# Side-chain edits in a minibinder against a TadE-like domain-containing protein

The target was a TadE-like domain-containing protein from Acetobacteraceae.

Target sequence: MVRRLRSLLPRLGNRGAYALEFALLTPVFLTLVTMTMEIAWQLAIGAGLDHGTRVAARWASTGQSAPSGLSNSQYVARVIAQSSGMPIVATNLTVVTEAFSSISTLNGSGTAGLGNAGQIVRYRITYQSNALTPVGRSLVPNGLFRHTTSVVTRNEPYAIR

Starting binder sequence: DDGNHIYFVLKAKVGDEIVFKFVAYVNLGNPEDLKKFLEEAKEATEEFLEKAKEHGFSEELIEELEDFIDFLDFLL

Predicted structure:
């Protein structure tokens, strides 16, 4: 932002000098407003992602499987997008799920998938979010903000269900 | 997991005097940073408003700054 608020400064008298000062400060204020909107938007996307992930984890914890023609990770991504309350695009989601027999093994790698009854499942979700504003597009590579979230839940016992 | 981390500095001067300064760091993986960011933006805007009044800036700019402060209060 050090660039150039300089322009040819003129001959405008008192009102001109005042208007010129306003003109030089307006881009700064607009940048603040735009940046505030972008950051608030991206944090709302992140909250929606976290909420959607918890909904998807709850769905999966009941032992349900994806409809025919979809992988489990594709359907989890769809549930996340649909339940987030935000315009999250399912195809921009990366869904990794790992199952564990006990909490003590969470520091390592688990078994891919949605796990069996009673197992612990870790959901790791990454989302690439388009910047809302031109200022936001300049803040991140390719205009894409990266959001990550992780949820750990235990599957329901199938003996009851 | 680390979210995307955003750091930025925004300054403006009238003559040699800084009339607006905003420094922020945001972790997009931490939703609690929204409130902190909005509080910092409000403080920066309030200081800018004070300087705008001191320098006799237009009532239109002053109203816009006051409206933005009200908007931040609504979000907070």
């Amino acid at each position: 932002m050090v660039r150039r608020l300089r322009s040819l400064l003129p001959r405008l008298g008192n009102r001109g000098a005042y208007a010129l000062e306003f003109a030089l400060l307006t881009p700064v204020f607009l940048t603040l407003v735009t940046m505030t909107m972008e950051i608030a938007w991206q944090l709302a996307i992140g909250a929606g992602l976290d909420h959607g992930t918890r909904v998807a984890a709850r769905w999966a914890s009941t032992g349900q499987s994806a409809p025919s023609g979809l992988s489990n990770s594709q359907y989890v991504a769809r549930v996340i997008a649909q339940s987030s309350g935000m315009p999250i695009v399912a195809t921009n989601l990366t869904v990794v799920t790992e199952a564990f027999s006990s909490i003590s093994t969470l520091n390592g790698s688990g078994t891919a998938g949605l796990g069996n009854a009673g197992q612990i499942v870790r959901y790791r979700i990454t989302y690439q979010s388009n910047a809302l504003t031109p200022v936001g597009r300049s803040l991140v590579p390719n205009g894409l903000f990266r959001h990550t979230t992780s949820v750990v839940t235990r599957n329901e016992p199938y003996a009851i269900r | 997991d680390d979210g995307n981390h955003i750091y930025f500095v925004l300054k403006a001067k009238v003559g040699d005097e800084i009339v607006f300064k905003f420094v922020a760091y945001v972790n997009l993986g931490n939703p609690e940073d929204l409130k902190k960011f909005l509080e910092e933006a409000k403080e920066a805007t309030e200081e800018f408003l004070e300087k705008a009044k001191e320098h006799g800036f237009s009532e239109e700019l002053i109203e816009e700054l006051e409206d933005f402060i009200d908007f931040l209060d609504f979000l907070l």

All structures and binding outcomes described here were computed, not measured.

## Step 1. p.Ile6Leu/p.Phe20Ile/p.Phe57Trp/p.Leu65Phe

Per the model, these edits moved binding downward from the starting design. Binder strand residues Ile6 and Phe20 had rested on target Phe145 and Val28/Leu32, respectively, loop residue Phe57 on Glu21/Leu25, and helical Leu65 on Phe29. The variant could not be placed reliably, and no single edit could be blamed.

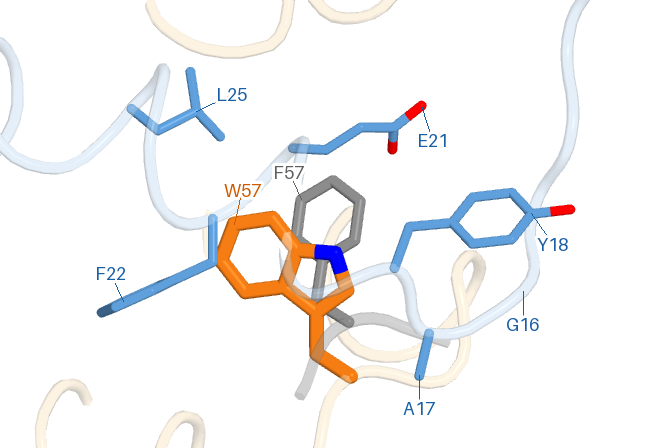
p.Phe57Trp near target Tyr18, Glu21, Phe22 and Leu25, with the old side chain gray, the new one orange and target residues blue. The close-ups each come from a single predicted structure, whose polar contacts are dashed; only those that persist from model to model count as bonds in the text.

## Step 2. p.Leu28Val

Predicted binding for p.Leu28Val showed a gain over the starting design, and the edit was kept. In this binder loop, leucine had touched target Gln42, Leu43 and Phe145. Valine retained only Phe145, while binder Lys35 reached target Leu43 and binder Ser58 left target Tyr18. The shorter side chain may have let the neighboring helix settle better.

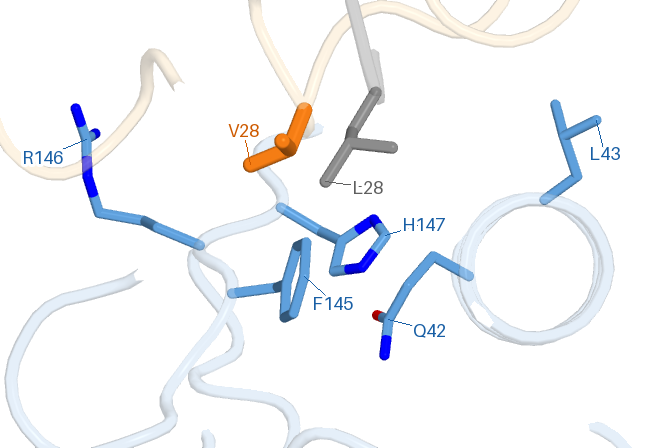
p.Leu28Val near target Gln42, Leu43 and Phe145.

## Step 3. p.Phe68Tyr

With p.Phe68Tyr, predicted affinity improved, and this variant became the best design so far. The ring, in the binder's second helix, still lay against target Phe29, Leu32, Val33 and Thr36. Its added hydroxyl probably helped by hydrogen bonding to Thr36, a polar foothold on an otherwise greasy patch. Binder Phe71 also met that threonine.

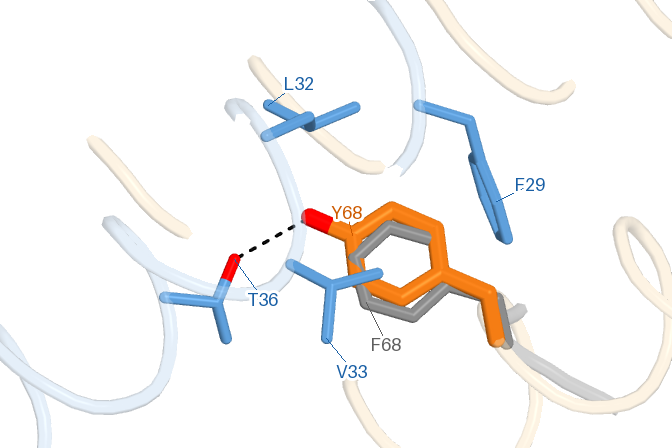
p.Phe68Tyr beside target Phe29, Leu32, Val33 and Thr36, with the old binder laid onto the new pose.

## Step 4. p.Ile6Tyr/p.Phe8Thr/p.Val28Trp/p.Phe57Asn

The model classed this combination as strongly affinity-reducing, and it was discarded. Binder Ile6 had contacted target Leu139, Phe8 had covered Thr31, Met35 and Leu139, Val28 had met Phe145, and Phe57 had grazed Leu25. No dependable pose emerged. Losing the Phe8 ring and crowding position 28 were plausible but unseparated causes.

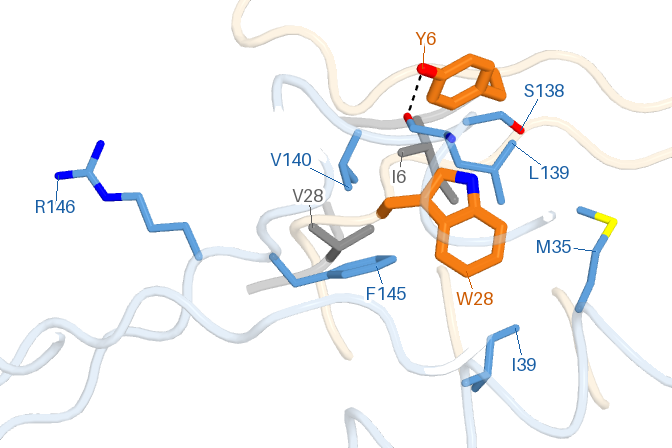
p.Val28Trp and p.Ile6Tyr near target Met35, Leu139, Val140 and Phe145.

## Step 5. p.Val28Leu

Modelled binding after p.Val28Leu fell far below the best design so far. The restored leucine still touched target Phe145, but binder Asn4, Phe8 and Leu34 lost their packing on target Arg146, Leu139 and Gln42, respectively. As in step 2, valine seemed the better fit, perhaps because the longer chain displaced nearby contacts.

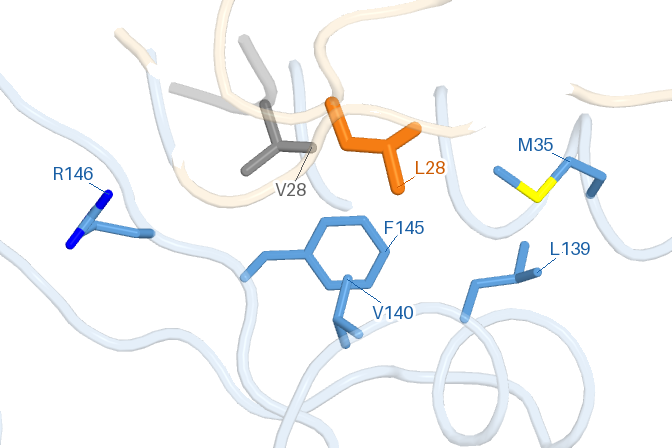
p.Val28Leu near target Leu139, Phe145 and Arg146.

## Step 6. p.Phe48Met

For p.Phe48Met, the predicted result was a loss relative to the best design so far. Both side chains reached target Leu25 from the binder's first helix, so the contacts did not explain the difference. A rigid ring may have supported this site better than flexible methionine.

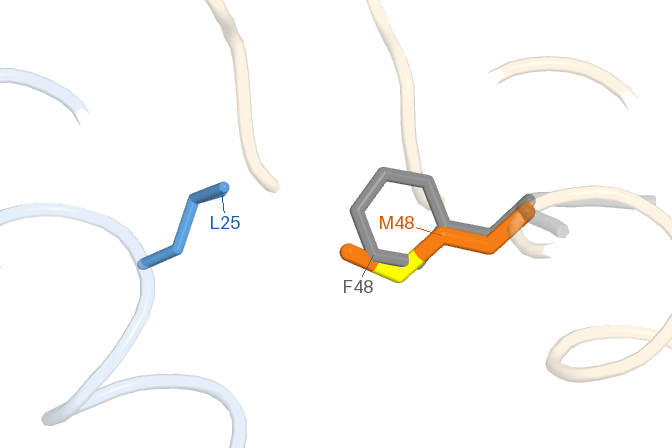
p.Phe48Met beside target Leu25.

## Step 7. p.Leu10Phe/p.Lys11Ile/p.Leu34Tyr/p.Leu61Tyr

Predicted affinity declined sharply for this variant. Binder positions 10 and 34 kept their partners, but position 11 lost a marginal contact with target Val28, and position 61 traded packing on target Phe22 for glancing contacts with Leu25 and Phe29. The pose shifted, and binder Asn4 lost its hydrogen bond to the target Arg146 backbone. The added rings may together have been too bulky.

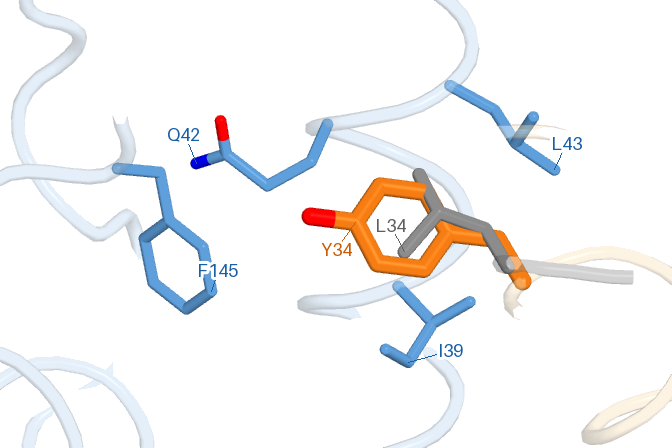
p.Leu34Tyr near target Ile39, Gln42 and Leu43.

## Step 8. p.Leu61Phe

The model rated p.Leu61Phe roughly affinity-neutral, and it was not adopted. Leucine, in the binder's second helix, had lain against target Phe22, whereas phenylalanine found no lasting partner. That contact therefore seemed dispensable.

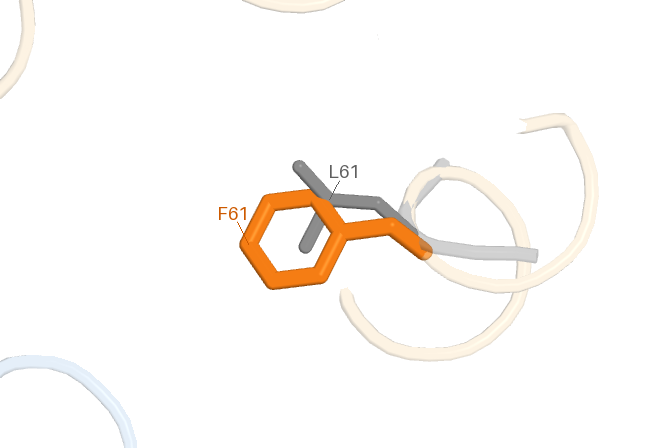
p.Leu61Phe, with the old binder laid onto the new pose and no target residue near enough to draw.

## Step 9. p.Ile6Thr/p.Phe37Leu/p.Glu60Val/p.Leu65Phe

Per the model, binding moved downward after these edits. Binder Thr6 added a hydrogen bond to the target Leu139 backbone and touched Val140. However, binder Leu37, in the first helix, kept target Ile39 but gave up Met35, and the bond from binder Asn4 to target Arg146 disappeared. Binder position 65 stayed on target Phe29, and position 60 remained unengaged. The losses apparently outweighed the gains.

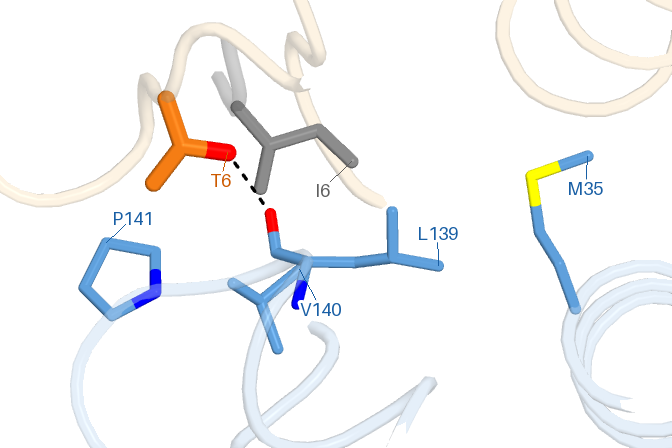
p.Ile6Thr near target Leu139, Val140 and Pro141.

## Step 10. p.Gly29Asn/p.Phe57Trp/p.Glu60Leu/p.Glu64Gln

The computed result for this set was a large loss of binding. Binder loop residue Asn29 hydrogen bonded to the target Arg146 backbone, but binder Asn4 lost its own hold there, so one bond merely replaced another. Binder Trp57 sat more fully on target Leu25, while positions 60 and 64 offered little contact. Binder Leu34 left target Gln42. No individual cause was isolated.

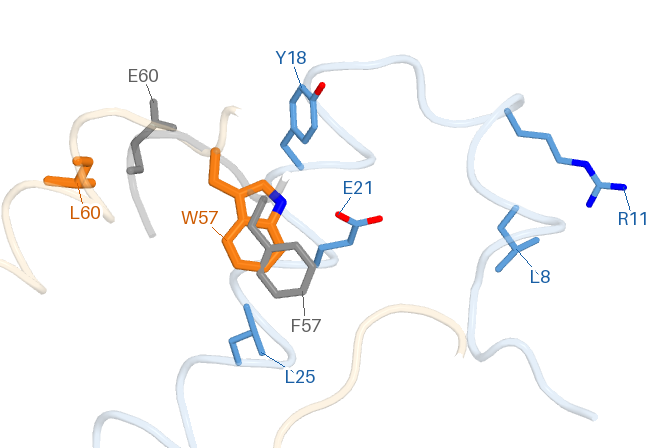
p.Phe57Trp and p.Glu60Leu near target Tyr18, Glu21 and Leu25.

## Step 11. p.Leu10Tyr

With p.Leu10Tyr, predicted affinity dropped steeply. Leucine, on the binder's first strand, had nestled among target Val28, Thr31 and Leu32, and the variant yielded no trustworthy pose. This largely nonpolar site probably could not accommodate a larger ring tipped with a hydroxyl.

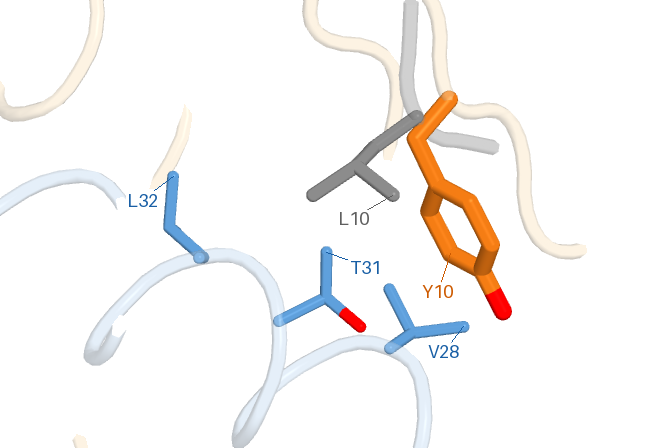
p.Leu10Tyr beside target Val28, Thr31 and Leu32, with the variant laid onto the earlier design's pose.

## Step 12. p.Leu34Pro

The prediction for p.Leu34Pro was strongly affinity-reducing. Binder Leu34 had touched target Ile39, Gln42 and Leu43, and the variant's placement was uncertain. Proline lacks a backbone amide hydrogen and may have distorted the binder's first helix.

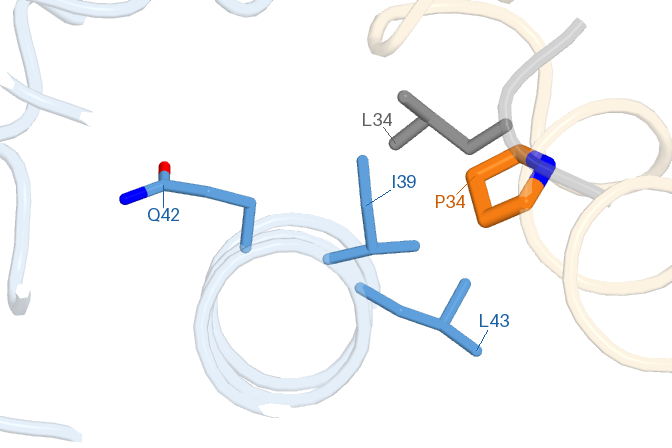
p.Leu34Pro near target Ile39, Gln42 and Leu43.

## Step 13. p.Glu59Arg

Modelled binding moved neither clearly up nor down after p.Glu59Arg, and glutamate was retained. Neither residue, in the binder's second helix, engaged the target consistently, which likely explained why reversing the charge mattered little.

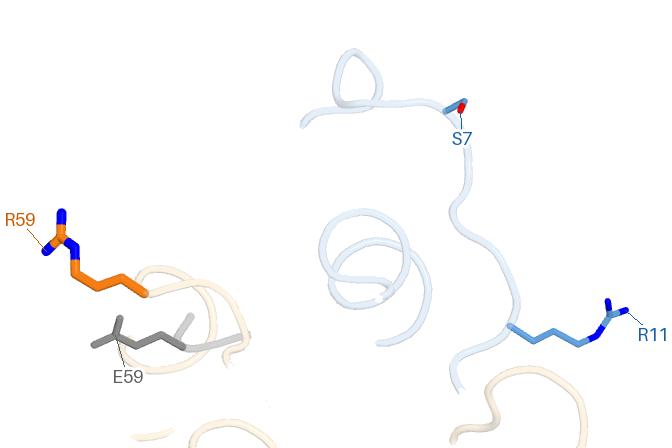
p.Glu59Arg with target Ser7 and Arg11.

## Step 14. p.Leu10Met/p.Phe57Gly/p.Glu59Arg/p.Leu65Ile

Predicted binding for this variant showed a heavy loss against the best design so far. Binder Met10 and Ile65 preserved their predecessors' contacts, Gly57 no longer brushed target Leu25, and Arg59 stayed unengaged. Binder Val14 and His55 reached target Phe22, but the Asn4 hydrogen bond and contacts with target Thr31 and Gln42 were lost. Since p.Glu59Arg alone had been neutral, the other edits were likelier causes.

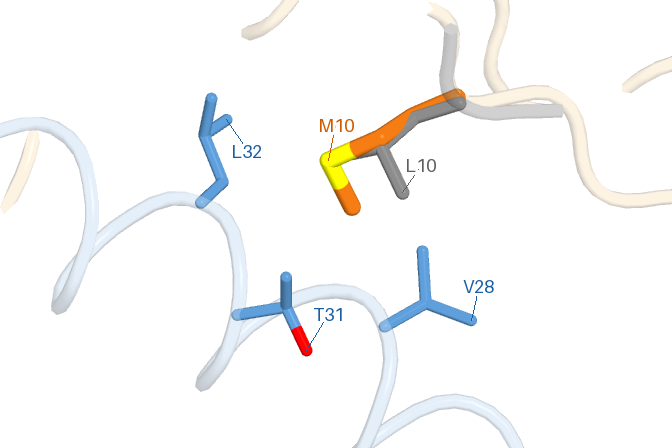
p.Leu10Met beside target Val28, Thr31 and Leu32.

## Step 15. p.Phe8Val/p.Phe37Leu/p.Glu59Phe/p.Leu72Gln

For this combination, expected affinity declined greatly, and no reliable complex was obtained. Binder Phe8 and Phe37 had both lain against target Met35, whereas Glu59 had no steady partner and Leu72 only skimmed target Thr36. Shrinking both aromatic side chains may have hollowed out the interface, although neither edit was tested alone.

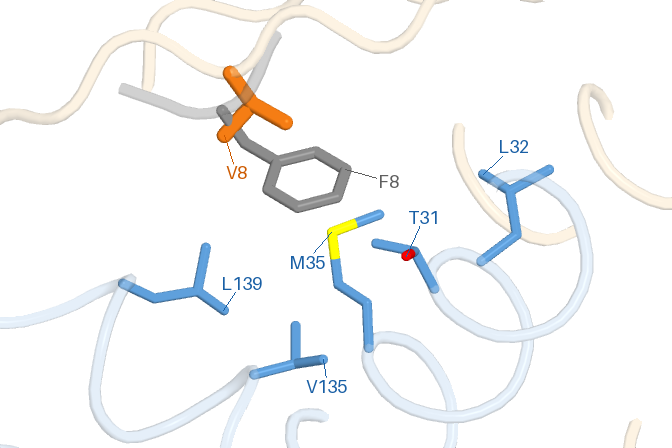
p.Phe8Val near target Thr31, Met35 and Leu139.

## Step 16. p.Phe8Tyr

The model marked p.Phe8Tyr as strongly affinity-reducing. The ring, on the binder's first strand, kept target Met35 and Leu139 but lost Thr31. Unlike at position 68, the hydroxyl gained no hydrogen bond to the target, suggesting a cost for placing an unpaired polar group among nonpolar residues.

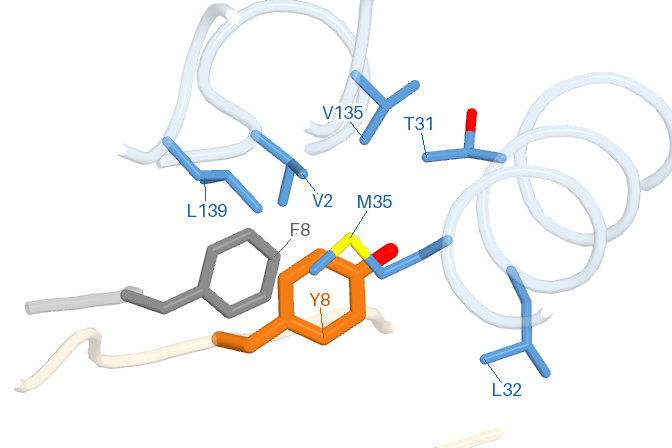
p.Phe8Tyr near target Thr31, Met35 and Leu139.

## Step 17. p.Tyr68Gln

Per the model, p.Tyr68Gln moved binding downward. Glutamine still hydrogen bonded to target Thr36 and touched Phe29 and Val33, but no longer packed against Leu32 or Thr36. New contacts from binder Glu64 and Leu72 did not compensate. Together with step 3, this suggested that both ring and hydrogen bond mattered.

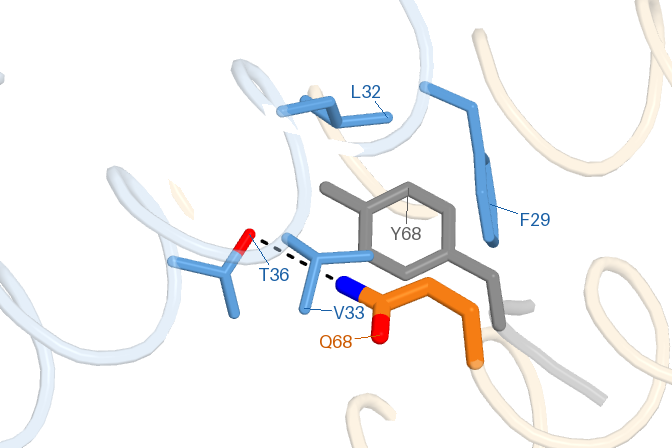
p.Tyr68Gln beside target Phe29, Leu32, Val33 and Thr36.

## Step 18. p.Asp1Ser/p.Val9Pro/p.Val14Leu/p.His55Tyr

The predicted result for these edits was a gain in binding, and all were carried forward. None of the original residues had steadily contacted the target, and among their replacements only binder Leu14 grazed it, at Leu24. Elsewhere, binder Phe8 gained target Leu32, and binder Phe20 and Phe48 gained target Phe29, while binder Tyr68 left Phe29 and binder Leu38 left target Thr36. The benefit was probably indirect and could not be assigned to one edit.

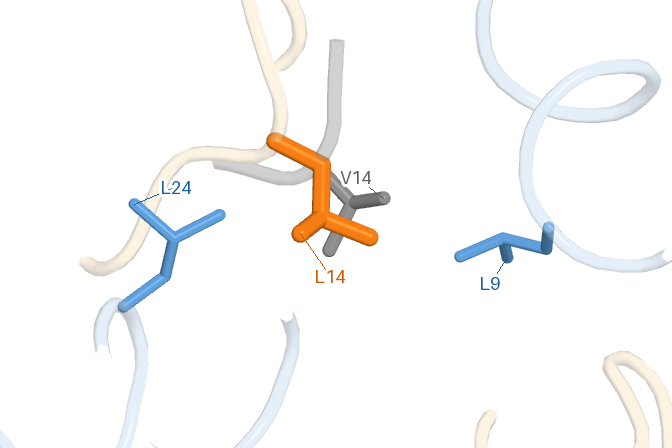
p.Val14Leu near target Leu9 and Leu24, with the old binder laid onto the new pose.

## Step 19. p.Leu34Asn

With p.Leu34Asn, predicted affinity held about steady, and leucine was retained. Asparagine kept target Ile39 and Leu43, while binder Val28 took over the contact with target Gln42. This tolerance suggested that proline had disturbed the backbone more than it had removed essential packing.

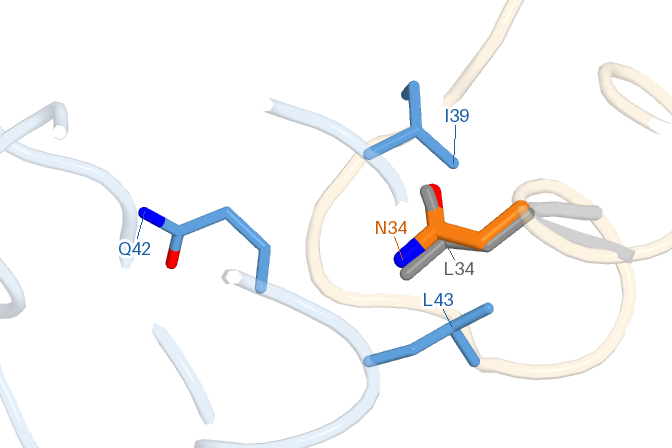
p.Leu34Asn near target Ile39, Gln42 and Leu43.

## The final design and the target's preferences

The best design overall came from step 18 and carried p.Asp1Ser/p.Val9Pro/p.Val14Leu/p.Leu28Val/p.His55Tyr/p.Phe68Tyr. It had a confidently modelled interface and was predicted to bind far better than the starting design.

Final binder sequence: SDGNHIYFPLKAKLGDEIVFKFVAYVNVGNPEDLKKFLEEAKEATEEFLEKAKEYGFSEELIEELEDYIDFLDFLL

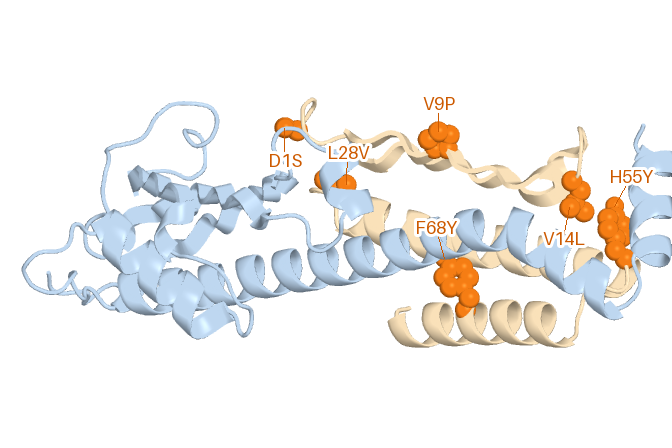
The final complex, with the target pale blue, the binder pale orange and side chains differing from the start as orange spheres.

The predictions favored close nonpolar packing along the target's helical surface from Leu25 to Leu43. On the binder's first strand, they favored phenylalanine at position 8, against target Thr31, Leu32, Met35 and Leu139, and leucine at position 10, against target Val28, Thr31 and Leu32. From the binder's helices, they favored phenylalanine at 48 over target Leu25 and Phe29, and tyrosine at 68, combining ring packing with a hydrogen bond to target Thr36. Compact valine suited binder position 28 beside target Phe145.

Binder Phe20 and Phe37 extended the nonpolar surface, and binder Asn4 and Ser58 hydrogen bonded to target Arg146 and Glu21, respectively, although none was tested alone. Binder positions 34, 59 and 61 each tolerated a substitution. The predictions argued against tyrosine at binder positions 8 or 10, leucine at 28, proline at 34, and giving up the rings at 48 or 68.